# Tuning a minibinder against a Clostridium tetratricopeptide repeat protein

The starting design was a 76-residue minibinder that laid two of its helices against a tetratricopeptide repeat protein from Clostridium. Every structure and binding effect described here was computed, and none was measured.

Target sequence: MEKLILDNELSKVIHDLMHESNKEYNEGKYDKVIEILKKAWLKLPNPKENYSESYHLAQSICEAYILINNFEEAKKWSNEFSRCATFRIDSGERYFLAAKVLFGLERFDMAQKYFAVANKMSDGRCFEDEDDKYINFFKKSIIKD

Starting binder: MERELPVQTAEGRRRVPVRLSEEEFDRMTPEEARERVREAFRRAGLSDEDFERWAAVIGGGNPRRFRREIRHQFFD

Computed backbone of the complex, before any changes:
């Protein structure tokens, strides 16, 4: 399905909310980030998944849930992110995000598989600037094989 | 090498030219990449506030996500 474009007025409202959430993110207030970003998500016209903003919103909400260790909600939003990613070239982003959620859920066999896919799709770049626990886990998991 | 970023501003859509090779980009830290793009906004006549709003959309507060999105748009 082709990506849809928000009109300028709605785009501005949604972008202002995303910008507002960034202050809370920088202060580590991830519950506030989620609250603000969900307001922006609710303003998206249906089908919500078909805007570029949808991709970034779903990713941001999922990552904020990971940061507060709410992996059940993070799983929901990683699925939403995957739906938002279906109409752009993916360099492993959807698999890496899902792998982090699976890791948090202690679904280690699946997390390893998803990290491996993301690693191949990104030529190893997916772990850059991420928490070392993910690359350390991945390295140990491939040695056992 | 010069590529264009599609940017949504308060006044509408713009295309912001950025001079950046893949080799040069891959040597940058996330912070250096972010600053390079901010300078490109300035050259296009956009404010630092325009940049911050746009950057928050594509990367939130996460510099890694920003850098990856720039890579996606320019080189992938």
């Amino acid at each position: 399905m082709e990506k849809l474009i928000l009109d300028n007025e709605l785009s501005k409202v949604i972008h202002d909310l995303m910008h507002e959430s960034n202050k809370e993110y920088n202060e580590g207030k991830y519950d506030k980030v989620i609250e603000i970003l969900k307001k922006a998500w609710l303003k998206l016209p249906n089908p919500k998944e078909n805007y570029s903003e949808s991709y970034h919103l779903a990713q941001s909400i999922c990552e904020a849930y990971i940061l507060i260790n709410n992996f059940e909600e993070a799983k929901k939003w990683s699925n939403e992110f995957s739906r938002c990613a279906t109409f752009r070239i993916d360099s492993g982003e959807r698999y890496f995000l899902a792998a982090k959620v699976l890791f948090g859920l202690e679904r280690f066999d699946m997390a390893q598989k998803y990290f491996a896919v993301a690693n191949k799709m990104s030529d190893g770049r997916c772990f850059e600037d991420e928490d070392d626990k993910y690359i350390n886990f991945f390295k140990k998991s491939i040695i056992k094989d | 090498m010069e590529r264009e970023l599609p940017v949504q501003t308060a006044e509408g859509r713009r295309r912001v030219p950025v001079r950046l090779s893949e080799e040069e980009f891959d040597r940058m830290t996330p912070e250096e990449a972010r600053e390079r793009v901010r300078e490109a906004f300035r050259r296009a006549g956009l404010s630092d506030e325009d940049f911050e709003r746009w950057a928050a959309v594509i990367g939130g507060g996460n510099p890694r996500r920003f850098r990856r999105e720039i890579r996606h748009q320019f080189f992938d």

The binder's helix 3 ran along the target's H15, M18 and H19, with binder R53 forming a salt bridge to target D16. Helix 4 offered charged side chains, pairing binder R65 with target E63, binder R67 with target E128 and binder E69 with target R88. Off to one side, Q8 on the binder's first strand rested against target H15.

## Helices 3 and 4

The first design, R53L+A56P+I58K, was predicted to bind far more loosely than the start. The model found no reliable placement for it. Binder R53 and A56 had both leaned on target H19, and binder I58 on target H56. Leucine cannot keep a salt bridge, proline disrupts helices and lysine adds charge, so any of these edits could have contributed.

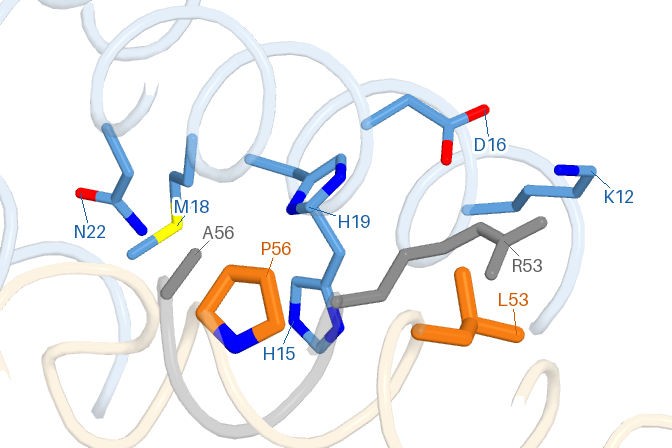
R53L+A56P near target H15, D16 and H19, with old side chains in gray, new ones in orange and target residues in blue. Here and below, any dashes link polar atoms that lie close in one sampled model; the text goes by what most predictions agree on, which may be fewer bonds.

With A56R+R65Q, predicted affinity fell steeply, and the pose was again uncertain. Binder R65 had hydrogen-bonded to target Q59 and S60 alongside its salt bridge. Glutamine is shorter and uncharged, while the new arginine needed far more room than the alanine it replaced.

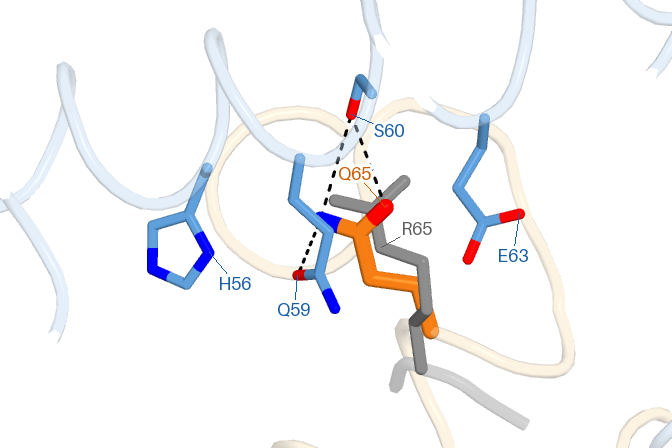
R65Q beside target H56, Q59, S60 and E63.

N62F+E69Q was unfavorable for predicted binding. Binder N62 had only grazed the target, whereas phenylalanine settled against target Y25, S60, E63 and L67. However, binder Q69 made just a hydrogen bond to target R88, and binder R65 lost target E63. The lost charge pairs may have outweighed the added packing and the salt bridges that formed elsewhere.

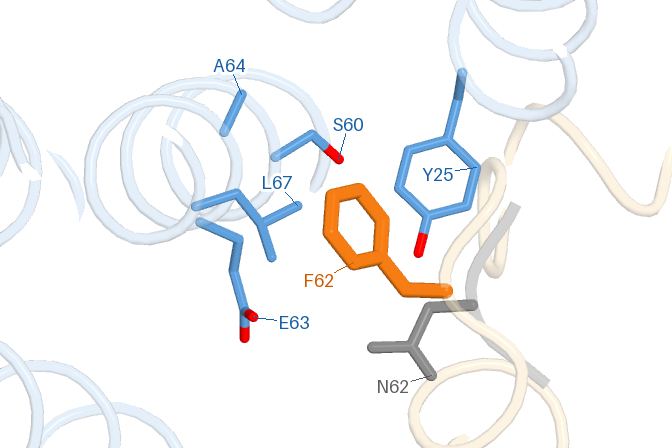
N62F among target Y25, S60, E63 and L67.

## The side chain facing target D16

On its own, R53L was strongly destabilizing for the modelled complex. Leucine still lay against target H19, but the salt bridge to target D16 disappeared, as did a distant hydrogen bond from binder D76 to target S91. Hydrophobic contact alone apparently could not replace the charge.

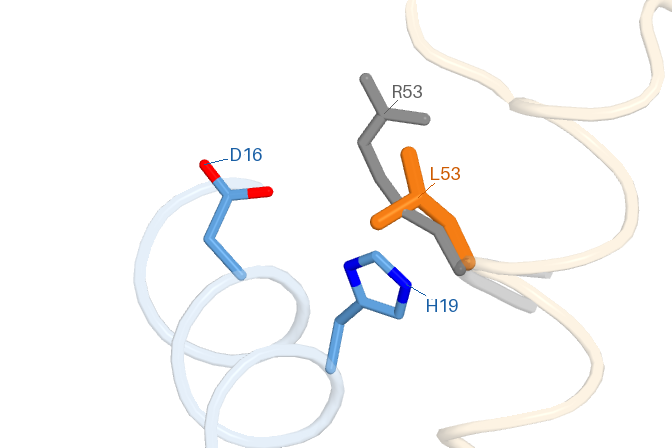
R53L next to target D16 and H19.

After R53H+R64Y, predicted binding was far worse than that of the start, still the best design so far. Histidine, which is usually neutral, gave target D16 a hydrogen bond in place of a salt bridge. Tyrosine touched target D129 as binder R64 had, but binder R65 let go of target E63. Either lost positive charge could have mattered on this acidic surface.

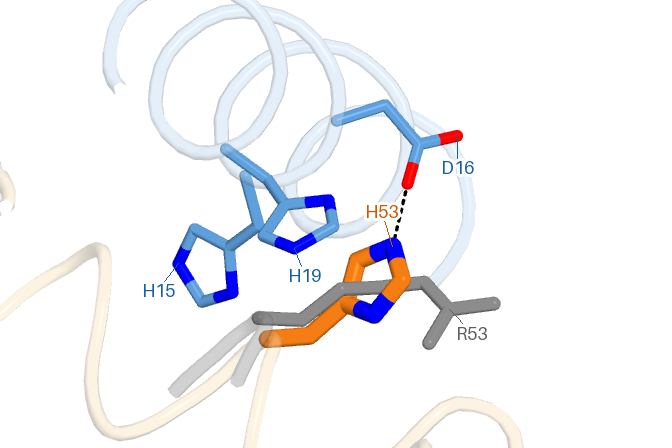
R53H with target H15, D16 and H19.

R53K left predicted affinity about where it was. Lysine preserved both the salt bridge to target D16 and the packing against target H19, suggesting that this position needed a long, positive side chain more than arginine specifically. The starting design stayed in place.

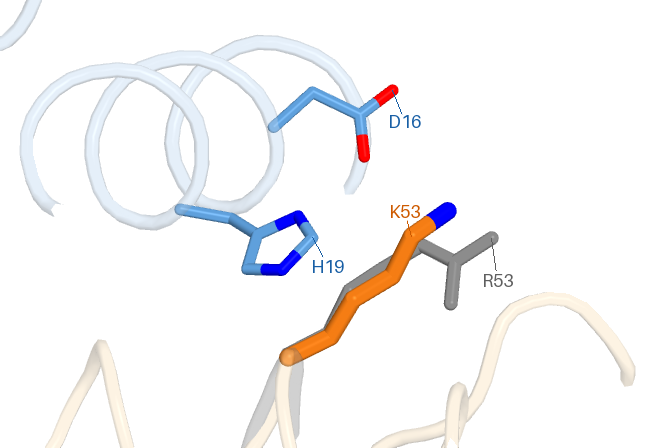
R53K facing target D16 and H19.

## The strands beside target N8 and K12

Q8M yielded a tighter predicted binder and became the best design so far. Glutamine had touched target H15, while the flexible, nonpolar methionine also lay along target N8 and K12. Nearby, binder A10 gained a backbone hydrogen bond to target K12, and binder R13 bonded to target N8 and the backbone of target L6. Methionine seems to have seated this whole edge more closely.

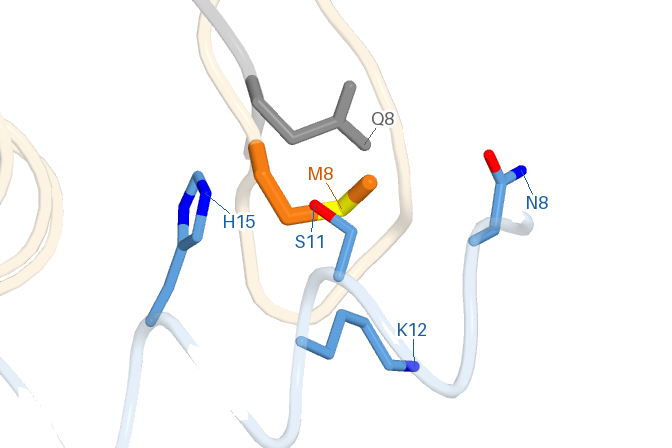
Q8M alongside target N8, S11, K12 and H15.

When R13W+E52L+I58Y was added, modelled affinity dropped sharply. Tryptophan kept the hydrogen bond to target N8 but lost the one to target L6, and binder M8 came away from target H15. The other edits changed little locally: binder L52 still skimmed target H19, and binder Y58 still met target H56. The loosened strands offered one possible explanation.

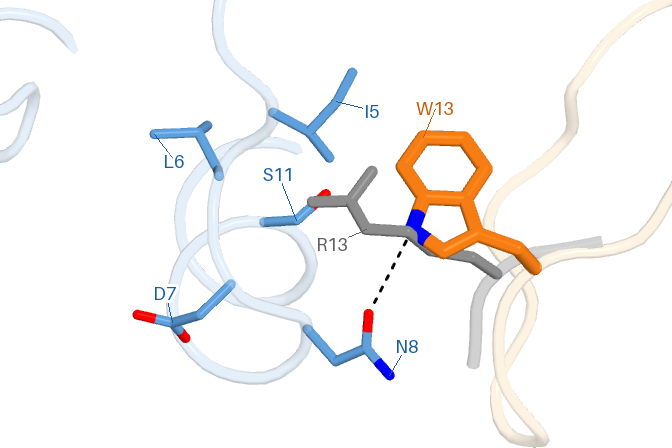
R13W near target L6, D7 and N8.

M8F+E69K proved highly unfavorable in the prediction. The rigid phenylalanine retained only target H15, and the hydrogen bonds from binder A10 and R13 vanished. Binder K69 bonded to target Q59, but its reversed charge ended the salt bridge with target R88. Both edits gave up contacts, so neither could be singled out.

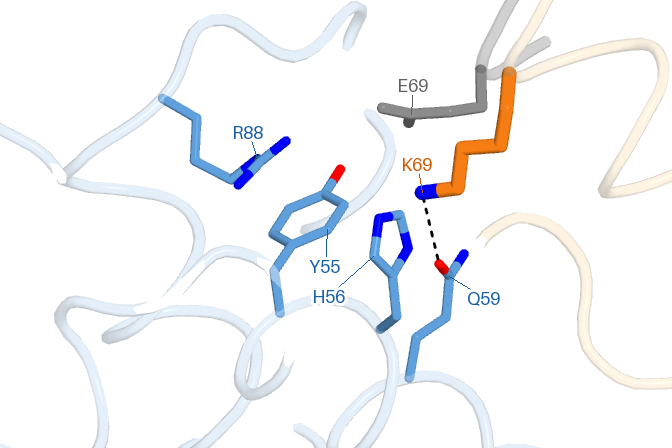
E69K with target H56, Q59 and R88.

## The end of helix 3 and the following loop

A56F+V57Y severely destabilized the predicted complex. Binder A56 had sat against target H19 and N22, and binder V57 against target H15 and M18. Phenylalanine ended up at target M18 instead, tyrosine moved to target S52 and H56, and binder G61 lost its backbone hydrogen bond to target N22. The rings were probably too bulky for the original fit.

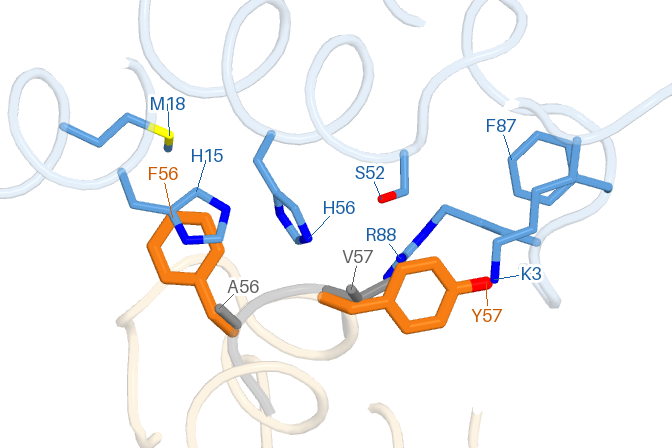
A56F+V57Y near target H15, M18, S52 and H56, with the old binder laid onto the new pose.

Following E49S+V57Q+G60I, predicted binding was worse than that of the best design so far. Binder position 49 had no lasting contact either way. Glutamine kept valine's neighbours and added a hydrogen bond to target H15, while isoleucine reached target M18, L37 and S60. Yet binder M8 and A10 lost target K12, and binder R65 lost its bond to target Q59. Filling space here may have disturbed the fit elsewhere.

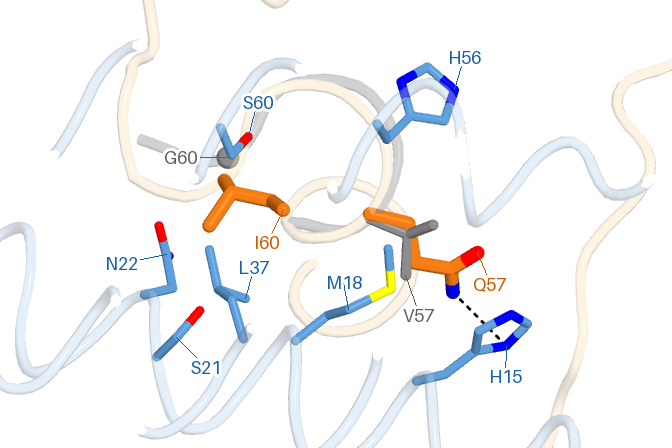
V57Q+G60I among target H15, M18, L37 and S60.

E39A+G61F improved predicted affinity, and both edits were carried forward. Binder F61 kept the backbone hydrogen bond to target N22 and spread its ring over target Y25, V33, S60, E63 and A64. Binder N62 also gained a hydrogen bond to target E63. Since binder position 39 made no consistent contact, the ring was a plausible cause, though it was never tried alone.

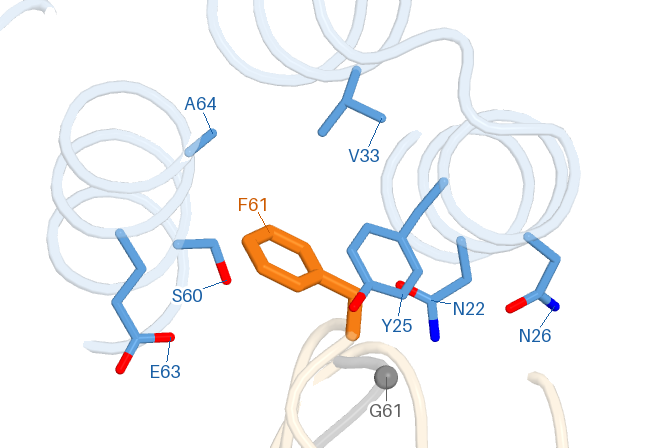
G61F with target N22, Y25, V33, S60, E63 and A64.

Applied to that design, W54F+F61G+N62D gave a still tighter predicted binder, the new best design so far. Restoring glycine removed the ring's packing but kept the bond to target N22. Binder D62 gave up target E63 and only brushed target Y25, and binder position 54 had no stable contact before or after. These local changes did not explain the gain, although elsewhere binder R53 picked up target H15 and binder R67 formed a salt bridge with target D129.

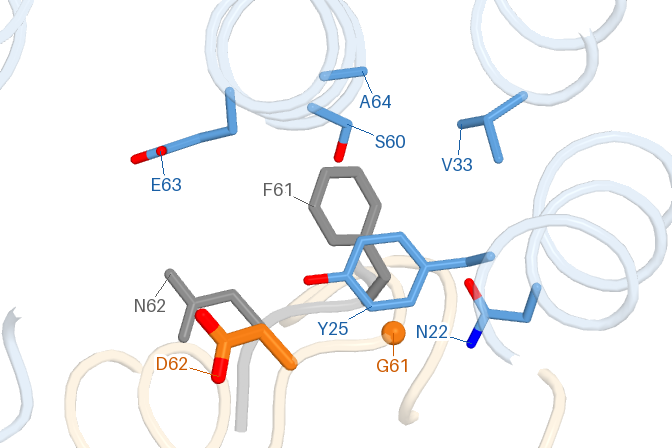
F61G+N62D near target N22, Y25, S60 and E63.

## Helix 4 and the target's acidic loop

With T9H+R65L+R71E, computed affinity plunged and no dependable pose emerged. Binder T9 had hardly met target K12, and binder R71 had sat near the like-charged target R125, where glutamate might have seemed a better match. Leucine, though, could not reproduce binder R65's hydrogen bonds to target Q59, S60 and the H56 backbone, a likely cost.

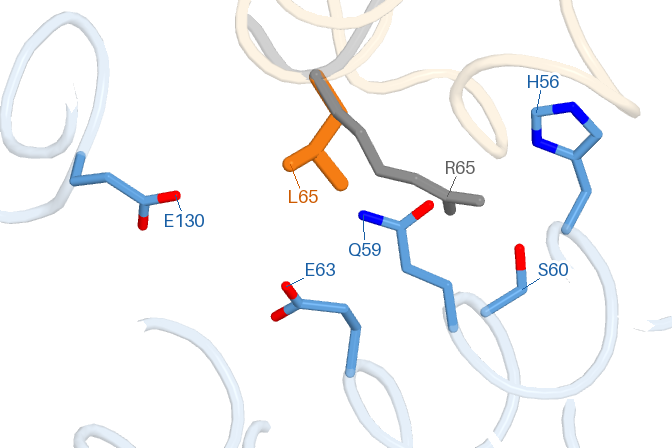
R65L by target H56, Q59 and S60, with the variant laid onto the earlier design's pose.

E52F+R67A+R68H was very unfavorable for modelled binding. Binder R67 and R68 had made salt bridges with target D129 and E130, respectively. Alanine found no steady partner, histidine turned to target E93, and the whole binder shifted. Binder F52 stayed at the fringe of target H19, so the missing arginines were the likelier reason.

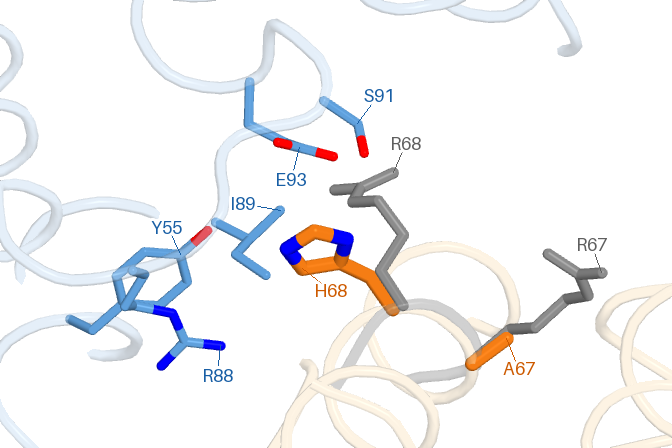
R67A+R68H near target R88, S91 and E93, with the old binder laid onto the new pose.

## Across both helices

A56Y alone was strongly destabilizing for predicted binding. Where alanine had rested on target N22, tyrosine also touched target M18, H19 and S21 and hydrogen-bonded to that serine. But binder R53 lost target H15, binder E49 lost target H19, and binder D26 lost a salt bridge to target R125. The ring probably wedged helix 3 out of position, consistent with the earlier designs that enlarged this residue.

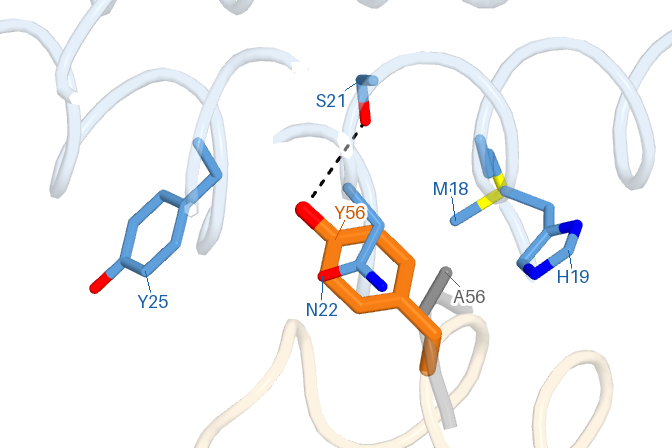
A56Y against target M18, H19, S21 and N22.

After G12N+R53Q, binding was predicted to be far worse than that of the best design so far, with no trustworthy pose. Binder G12 had made only glancing contact with target K12, though glycine may have suited its loop. Glutamine removed the charge facing target D16, echoing the leucine and histidine results.

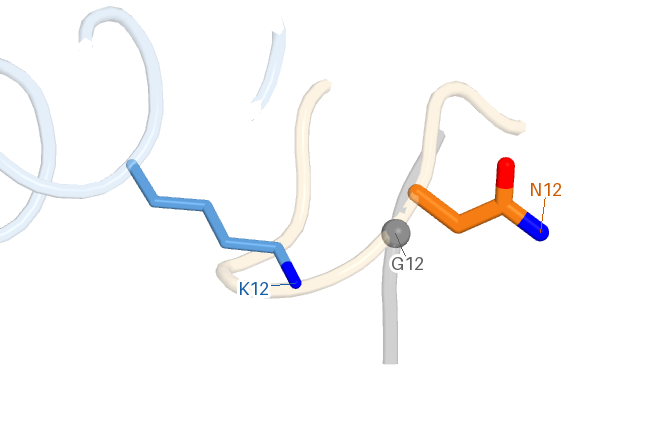
G12N beside target K12, with the variant laid onto the earlier design's pose.

R64Y+R65Y+R71Y greatly weakened predicted affinity, and the model could not place the binder with confidence. Binder R64 had rested on target D129, binder R65 had bonded around target Q59 and S60, and binder R71 had touched target R125. The tyrosines stripped positive charge from helix 4 and added bulk, and the two effects could not be separated.

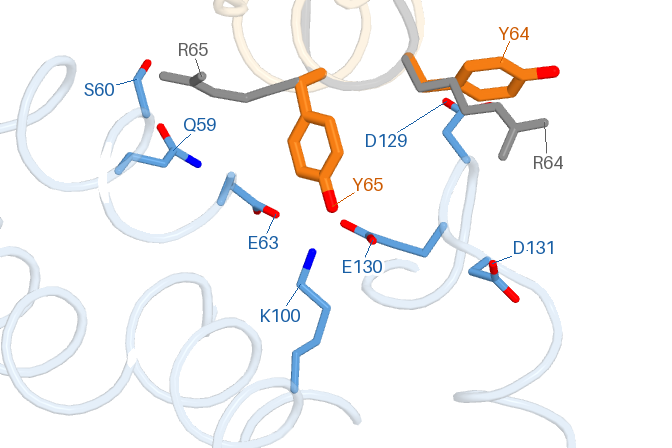
R64Y+R65Y near target Q59, S60, E63 and D129, with the variant laid onto the earlier design's pose.

## What this target wants

The best design overall carried Q8M+E39A+W54F+N62D, with position 61 back to glycine. It was predicted to bind far better than the start, and its modelled interface was confident.

Final binder: MERELPVMTAEGRRRVPVRLSEEEFDRMTPEEARERVRAAFRRAGLSDEDFERFAAVIGGGDPRRFRREIRHQFFD

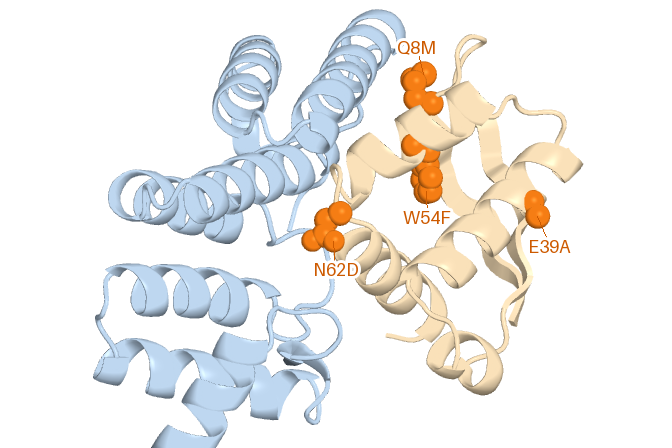
The final complex, with the target in pale blue, the binder in pale orange and side chains that differ from the start as orange spheres.

The predictions favored a long, positive side chain at binder position 53, arginine or lysine, to meet target D16. They also favored methionine at binder position 8, lying along target N8, K12 and H15, with binder R13 hydrogen-bonding beside it. On helix 3, binder A56 did best left small, and binder V57 supplied compact packing against target H15 and M18. The following loop held target N22 through its backbone, and a ring at binder position 61 was accommodated but dispensable.

On helix 4, the predictions favored keeping binder R65 for target Q59 and S60, binder R67 and R68 for target D129 and E130, and binder E69 for target R88, although these were only ever changed alongside other edits. They argued against removing those charges, neutralizing binder position 53, or crowding binder positions 56 and 57. A larger side chain often gained neighbours while the rest of the interface lost its fit.